The target is a Colicin E3-like ribonuclease domain-containing protein from Carbonactinospora thermoautotrophica.

Target sequence: MVAFGQKGDQARPKRKPKKPQQERVWNCSPGESDVWQDLKPYKRGWKTDGRGNFYQWDYRHNDIEMWEKRGSRLYHVGSVDPENGDLYKGPKHKPMRLPW

Starting minibinder sequence: QEDPEEFVRRHMTPEEAELLRTAGAEDMVAQMFVDYKYGEISREDLLRFLERQGKAEQAEAIVALIERLAAIARRQ

In silico complex, binder last:
């Protein structure tokens, strides 16, 4: 659950430079985020955009974690700004099996 | 099964509803409930989240509500 960065590409973020990124904690709840609220409910509290991407709320940083489904796994794309929807931080979590 | 928003509203007491209204937390409780129910967030992280949201005074009561809703959900 972390972090902030630049706008991402379509469904596959470009690898960002290895510069230090500031840890950011947003002052935002799920109910206050139009970005989060506009996503479609899916399963087990996850949300989706209908394009193969799946999202969880990150309570540590109050941002949105974006994952891409590839077969039977989710691959971490990065963190989404809850206020404007920018993919502002790149991937940092290992792929995981579908939680559903 | 049941929509989390509907589940929360159906099982919430009038006192708990007033708690959420007073705390300004109505819009977040369903998401917190479902994430807690499925093990995506811990009790302690919920408390920390609510404290950072300016709801420290109500945080324990809100988490107690979430724990109670999760217990009901497990019985169904």
């Amino acid at each position: 659950m972390v972090a902030f960065g630049q706008k991402g590409d379509q469904a596959r973020p470009k690898r960002k430079p290895k510069k230090p990124q500031q840890e950011r904690v947003w002052n935002c709840s799920p109910g206050e985020s139009d970005v989060w609220q506009d996503l479609k409910p899916y399963k087990r509290g996850w949300k989706t955009d209908g394009r193969g991407n799946f999202y969880q709320w990150d309570y540590r940083h109050n941002d949105i974690e974006m994952w891409e489904k590839r077969g039977s796994r989710l691959y971490h794309v990065g963190s989404v700004d809850p206020e404007n929807g920018d993919l502002y931080k790149g991937p940092k979590h290992k792929p995981m099996r579908l939680p559903w | 099964q049941e929509d989390p928003e509907e589940f929360v509203r159906r099982h919430m007491t009038p006192e708990e509803a007033e708690l959420l209204r007073t705390a300004g937390a109505e819009d977040m409780v369903a998401q917190m409930f479902v994430d807690y129910k499925y093990g995506e967030i811990s009790r302690e992280d919920l408390l920390r989240f609510l404290e950072r949201q300016g709801k420290a005074e109500q945080a324990e009561a809100i988490v107690a509500l979430i724990e109670r809703l999760a217990a009901i959900a497990r019985r169904q």

Every structure and every effect on binding described here was predicted by computation, not measured.

The first step was Q53I, in the binder's fourth helix, where Gln53 hydrogen-bonded to the backbone of target Cys28. Computed binding went down sharply. The variant could not be placed reliably on the target, perhaps because isoleucine, which branches close to the backbone, fitted poorly against this target loop.

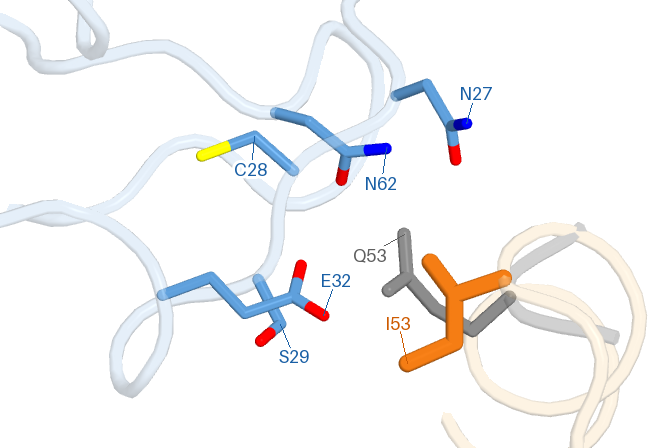
Q53I near target Cys28 and Ser29, with the old side chain in gray, the new one in orange and target residues in blue. Here and below, any dashes link polar atoms that lie close in one sampled model; the text follows the consensus of the predictions, so the two can differ.

Next came M32F, in the third helix, where binder Met32 rested against target Tyr59. The calculation disfavored it. No dependable binding position emerged, and a rigid ring may have been too bulky for the space the flexible methionine filled.

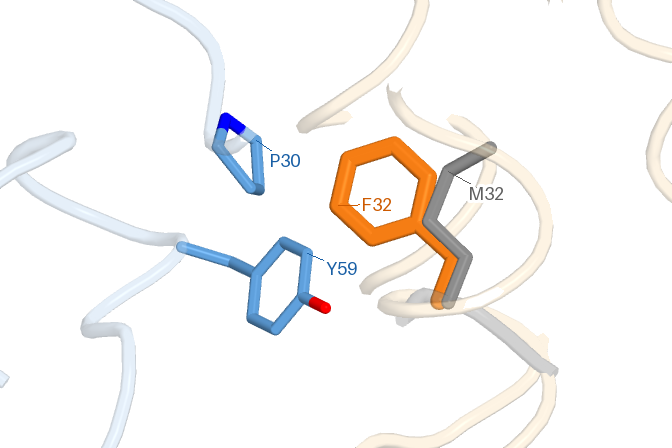
M32F laid onto the earlier design's pose, beside target Pro30 and Tyr59.

One helical turn along, binder Asp35 both touched target Tyr59 and hydrogen-bonded to it. With D35E, predicted binding was greatly reduced, and the binder's placement became uncertain. The charge was the same, so the extra carbon probably put the carboxylate out of position.

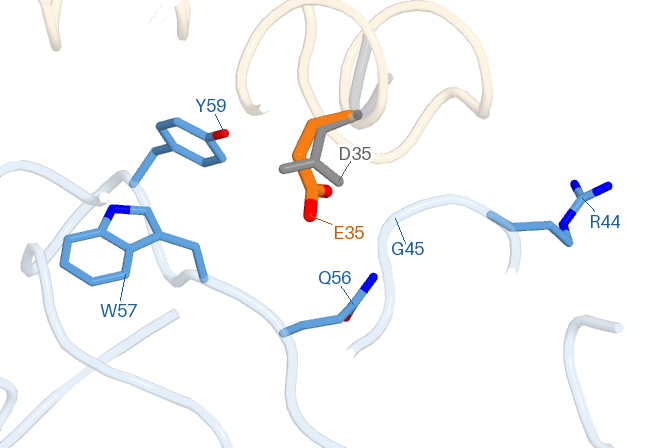
D35E with target Arg44, Gln56 and Tyr59.

Q53M returned to the glutamine that bonded to the backbone of target Cys28. This edit outperformed the starting design in silico and was carried forward. Met53 lay against target Cys28 and Ser29, while binder Phe49 lost contact with Ser29 and binder Asp27 came near the like charge of target Glu32. The hydrogen bond was evidently dispensable, and an unbranched, flexible chain seemed to suit the loop.

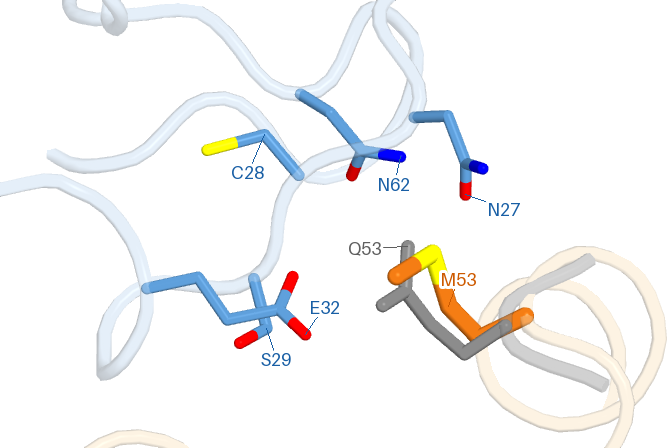
Q53M beside target Cys28 and Ser29.

D27E lengthened that binder aspartate, a loop residue touching target Gly31 near Glu32. The calculation strongly disfavored it, and the complex had no well-defined arrangement. A longer acid may have been hard to fit so close to the target's helix.

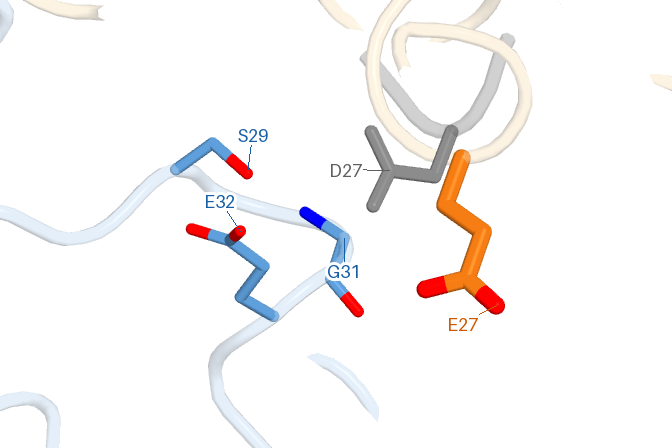
D27E with target Ser29, Gly31 and Glu32.

D35G removed the side chain that bonded to and leaned on target Tyr59. Computed binding fell steeply. The binder took up a different position, with Gly35 only grazing target Lys92, which suggested that the aspartate helped fix the original orientation.

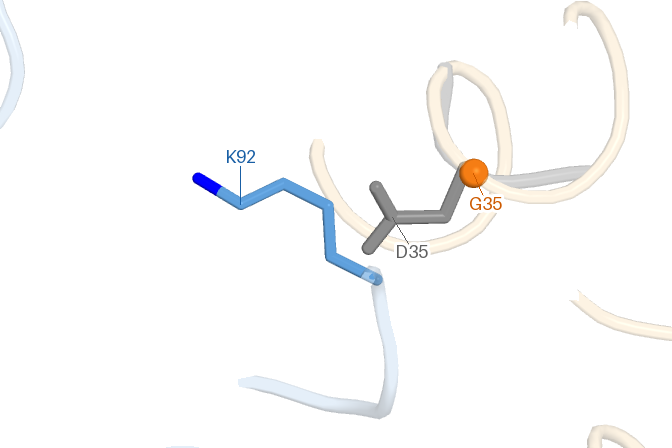
D35G near target Lys92, with the old binder laid onto the new pose.

In the third helix, binder Tyr38 lay against target Arg44, and Y38E exchanged its ring for an acid. The variant underperformed badly in silico and could not be docked with any certainty. An opposite charge was apparently no substitute for a broad ring against the arginine.

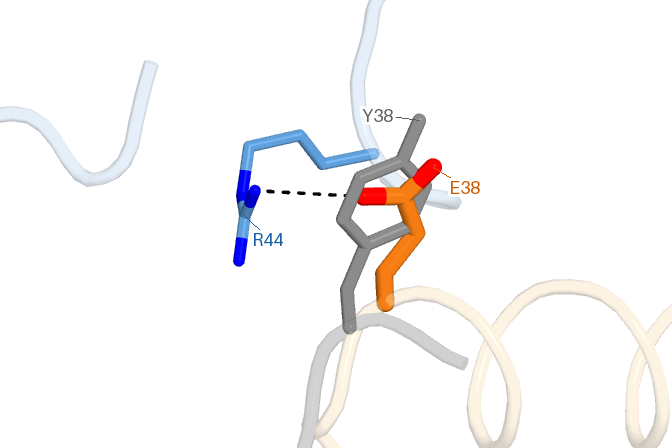
Y38E beside target Arg44.

D45E changed a residue in the binder's fourth helix that had no stable contact with the target. Predicted binding was improved, and the edit joined Q53M in the best design so far. Glu45 made no lasting contact either, so the interface did not explain the gain. Glutamate generally suits helices better than aspartate, which may have helped.

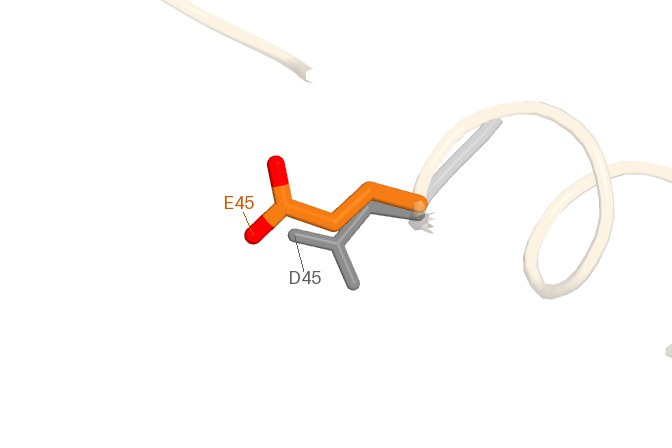
D45E, with no target residue close enough to be drawn.

On this new background, D27E was tried again, with binder Asp27 still touching target Gly31. Computed binding went down. Glu27 kept that contact and added a backbone-to-backbone hydrogen bond with Gly31, so the contacts gave no clear reason for the loss.

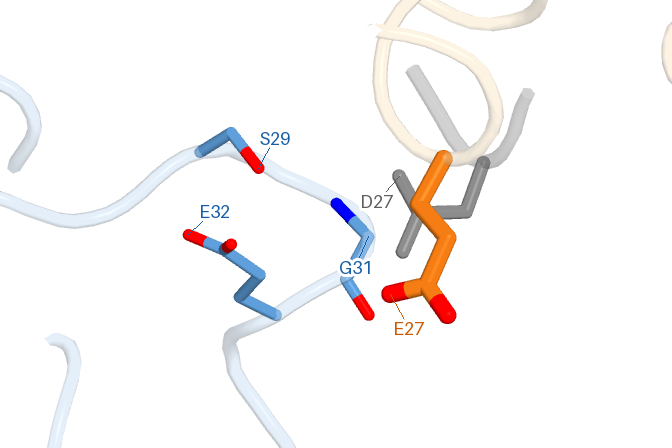
D27E near target Ser29, Gly31 and Glu32.

E40Q replaced an acid with its neutral amide in a binder loop, where Glu40 hydrogen-bonded to target Gln56. The calculation favored it, and it was kept. Gln40 retained that bond and added others to target Trp46 and the backbone of target Arg44. An amide can donate hydrogen bonds as well as accept them, which probably let it engage more partners than the carboxylate could.

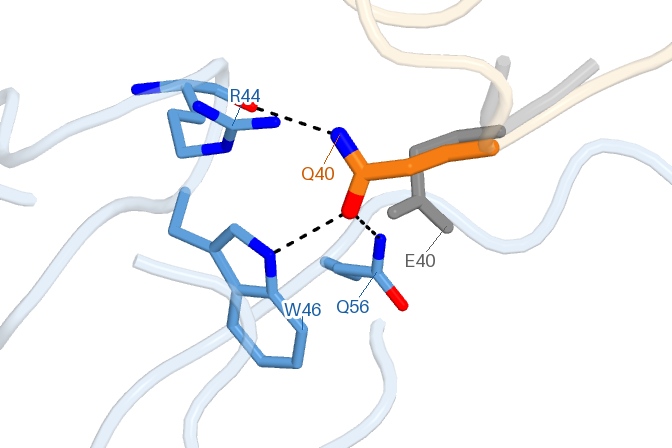
E40Q among target Arg44, Trp46 and Gln56.

The next step, M32T, shortened binder Met32, which now both touched target Tyr59 and made a backbone hydrogen bond to it. Predicted binding was essentially unchanged, and methionine stayed. Thr32 still touched Tyr59, although the backbone bond was gone, as were the bonds from binder Gln40 to target Arg44 and Trp46. The position seemed to accept a smaller residue more readily than a large ring.

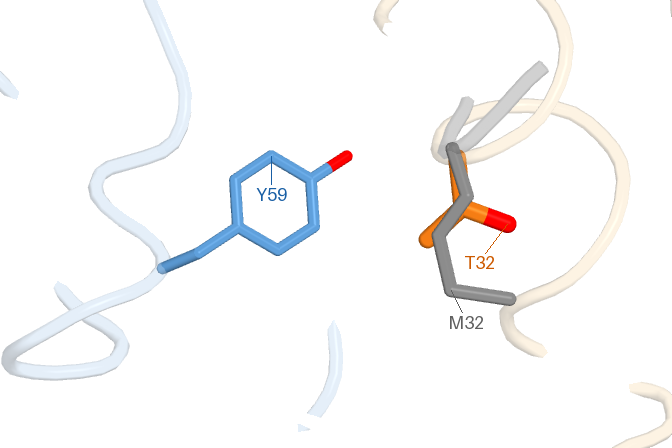
M32T beside target Tyr59.

Y38F took the hydroxyl off the binder tyrosine lying on target Arg44. Computed binding held about level, and the edit was not adopted. Phe38 made the same contact, implying that the ring mattered and the hydroxyl added little.

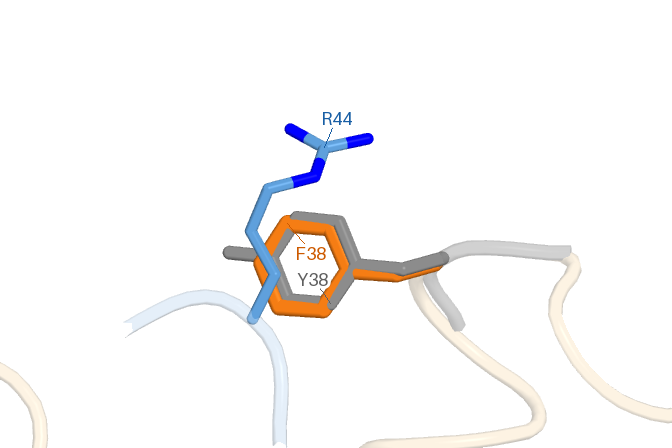
Y38F beside target Arg44.

F49Y added a hydroxyl to binder Phe49, which sat in the fourth helix against target Tyr59 and Asn62. The variant performed about equally in silico, so phenylalanine remained. Tyr49 kept both contacts and hydrogen-bonded to Asn62. However, binder Met28 lost touch with target Ser29, and binder Gln40 lost its bonds to target Arg44 and Trp46, so gains and losses may have cancelled.

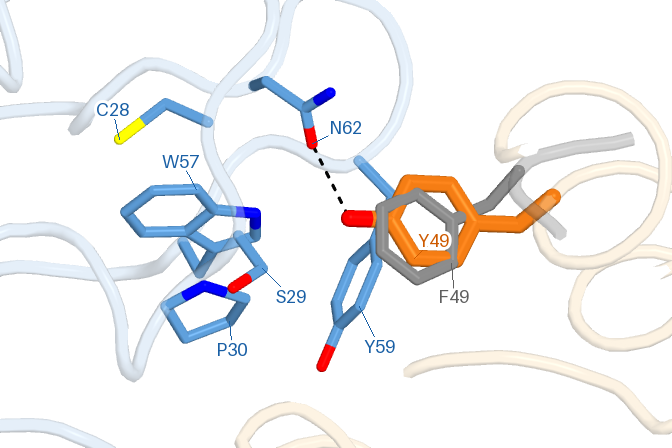
F49Y with target Trp57, Tyr59 and Asn62.

D27E was then applied to the best design so far, in which binder Asp27 hydrogen-bonded to target Ser29, touched Gly31 and sat near Glu32. Predicted binding was reduced. Glu27 touched Gly31, bonded to it backbone to backbone and was no longer close to Glu32, but it lacked the Ser29 bond. That loss could not explain the earlier cases, and the simplest inference was that the shorter side chain fitted this loop better.

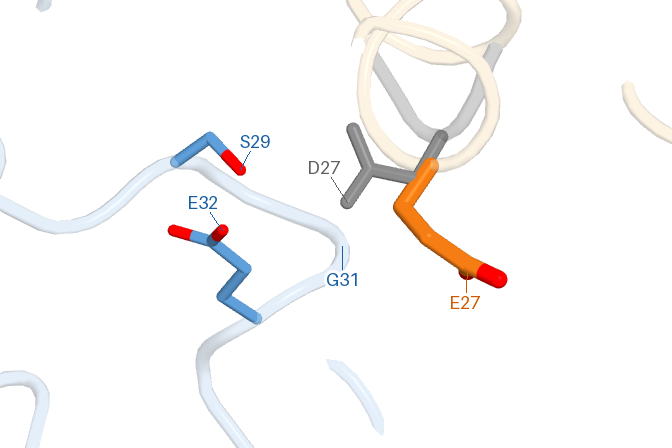
D27E alongside target Ser29, Gly31 and Glu32.

Y38E was also revisited, again replacing the binder ring that lay on target Arg44. Computed binding dropped a long way. This time Glu38 did touch Arg44 and formed a salt bridge with it, while binder Gln40 lost its bond to target Trp46. An exposed ion pair competes with water, and it probably could not repay the loss of the aromatic surface.

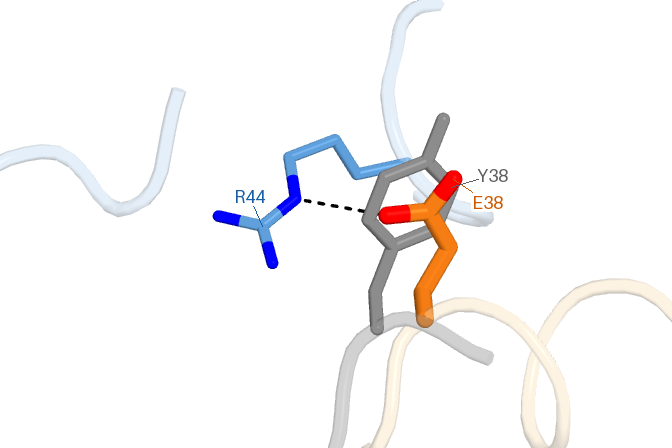
Y38E with target Arg44.

D35L put a nonpolar side chain of similar shape in place of the binder aspartate bonded to target Tyr59. It was heavily disfavored by the calculation, and no trustworthy complex was obtained. Leucine's side chain cannot hydrogen-bond, so shape alone appeared insufficient.

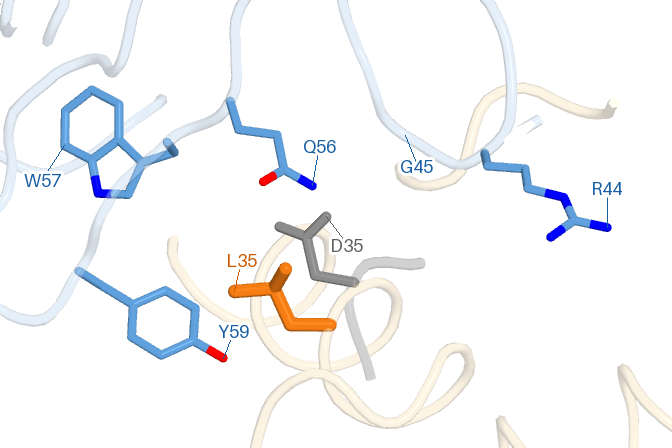
D35L with target Arg44, Gln56 and Tyr59.

M28F changed the binder loop residue that touched target Ser29. Predicted binding was much reduced, and the binder found no settled position. As at position 32, a stiff ring may have crowded a space that methionine could adapt to.

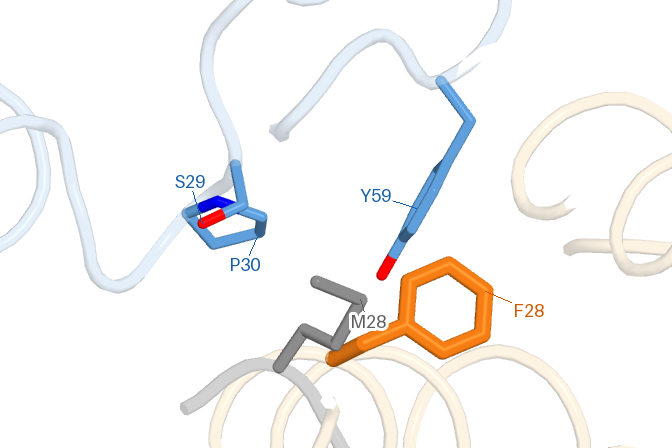
M28F laid onto the earlier design's pose, near target Ser29, Pro30 and Tyr59.

D35F offered target Tyr59 an aromatic neighbor in place of the contact and hydrogen bond from binder Asp35. The variant underperformed by a wide margin in silico, with its placement left in doubt. Together with glutamate, glycine and leucine, this pointed to a need for both the short reach and the polar tip of aspartate.

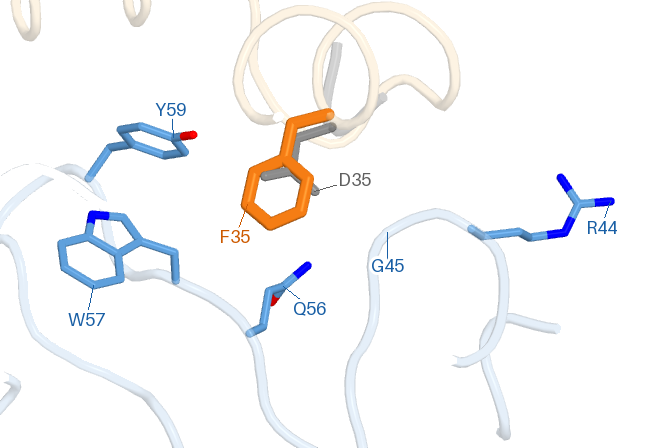
D35F with target Arg44, Gln56 and Tyr59.

The best design overall combined Q53M/D45E/E40Q. Its computed binding was far above that of the start, and its interface was predicted with confidence.

Final sequence: QEDPEEFVRRHMTPEEAELLRTAGAEDMVAQMFVDYKYGQISREELLRFLERMGKAEQAEAIVALIERLAAIARRQ

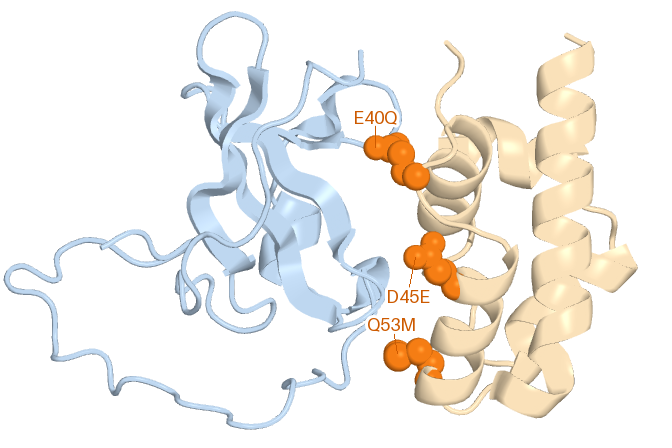
The final complex, with the target in pale blue, the binder in pale orange and the side chains changed by Q53M/D45E/E40Q as orange spheres.

For this target, the predictions favor a binder that surrounds target Tyr59, here with Gln31, Met32, Asp35, Ile41, Phe49 and Arg52. Binder Gln31 also reached target Pro30, Trp36 and Gly45, and binder Val34 touched Gly45, but neither was varied, nor were Ile41 and Arg52. Of the tested positions, binder 35 was the most demanding, accepting none of the replacements for aspartate. Position 32 took methionine or threonine, and position 49 took either phenylalanine or tyrosine.

Around target Arg44, the predictions favor an aromatic ring at binder position 38 and a neutral amide at 40, which can also reach target Trp46 and Gln56. Along the target stretch from Cys28 to Gly31, they favor a short aspartate at binder 27 and flexible methionines at 28 and 53. Away from the contacts, they prefer glutamate at binder 45. They argue against phenylalanine at 28 or 32, isoleucine at 53, a longer acid at 27 or 35, and trading the ring at 38 for a salt bridge.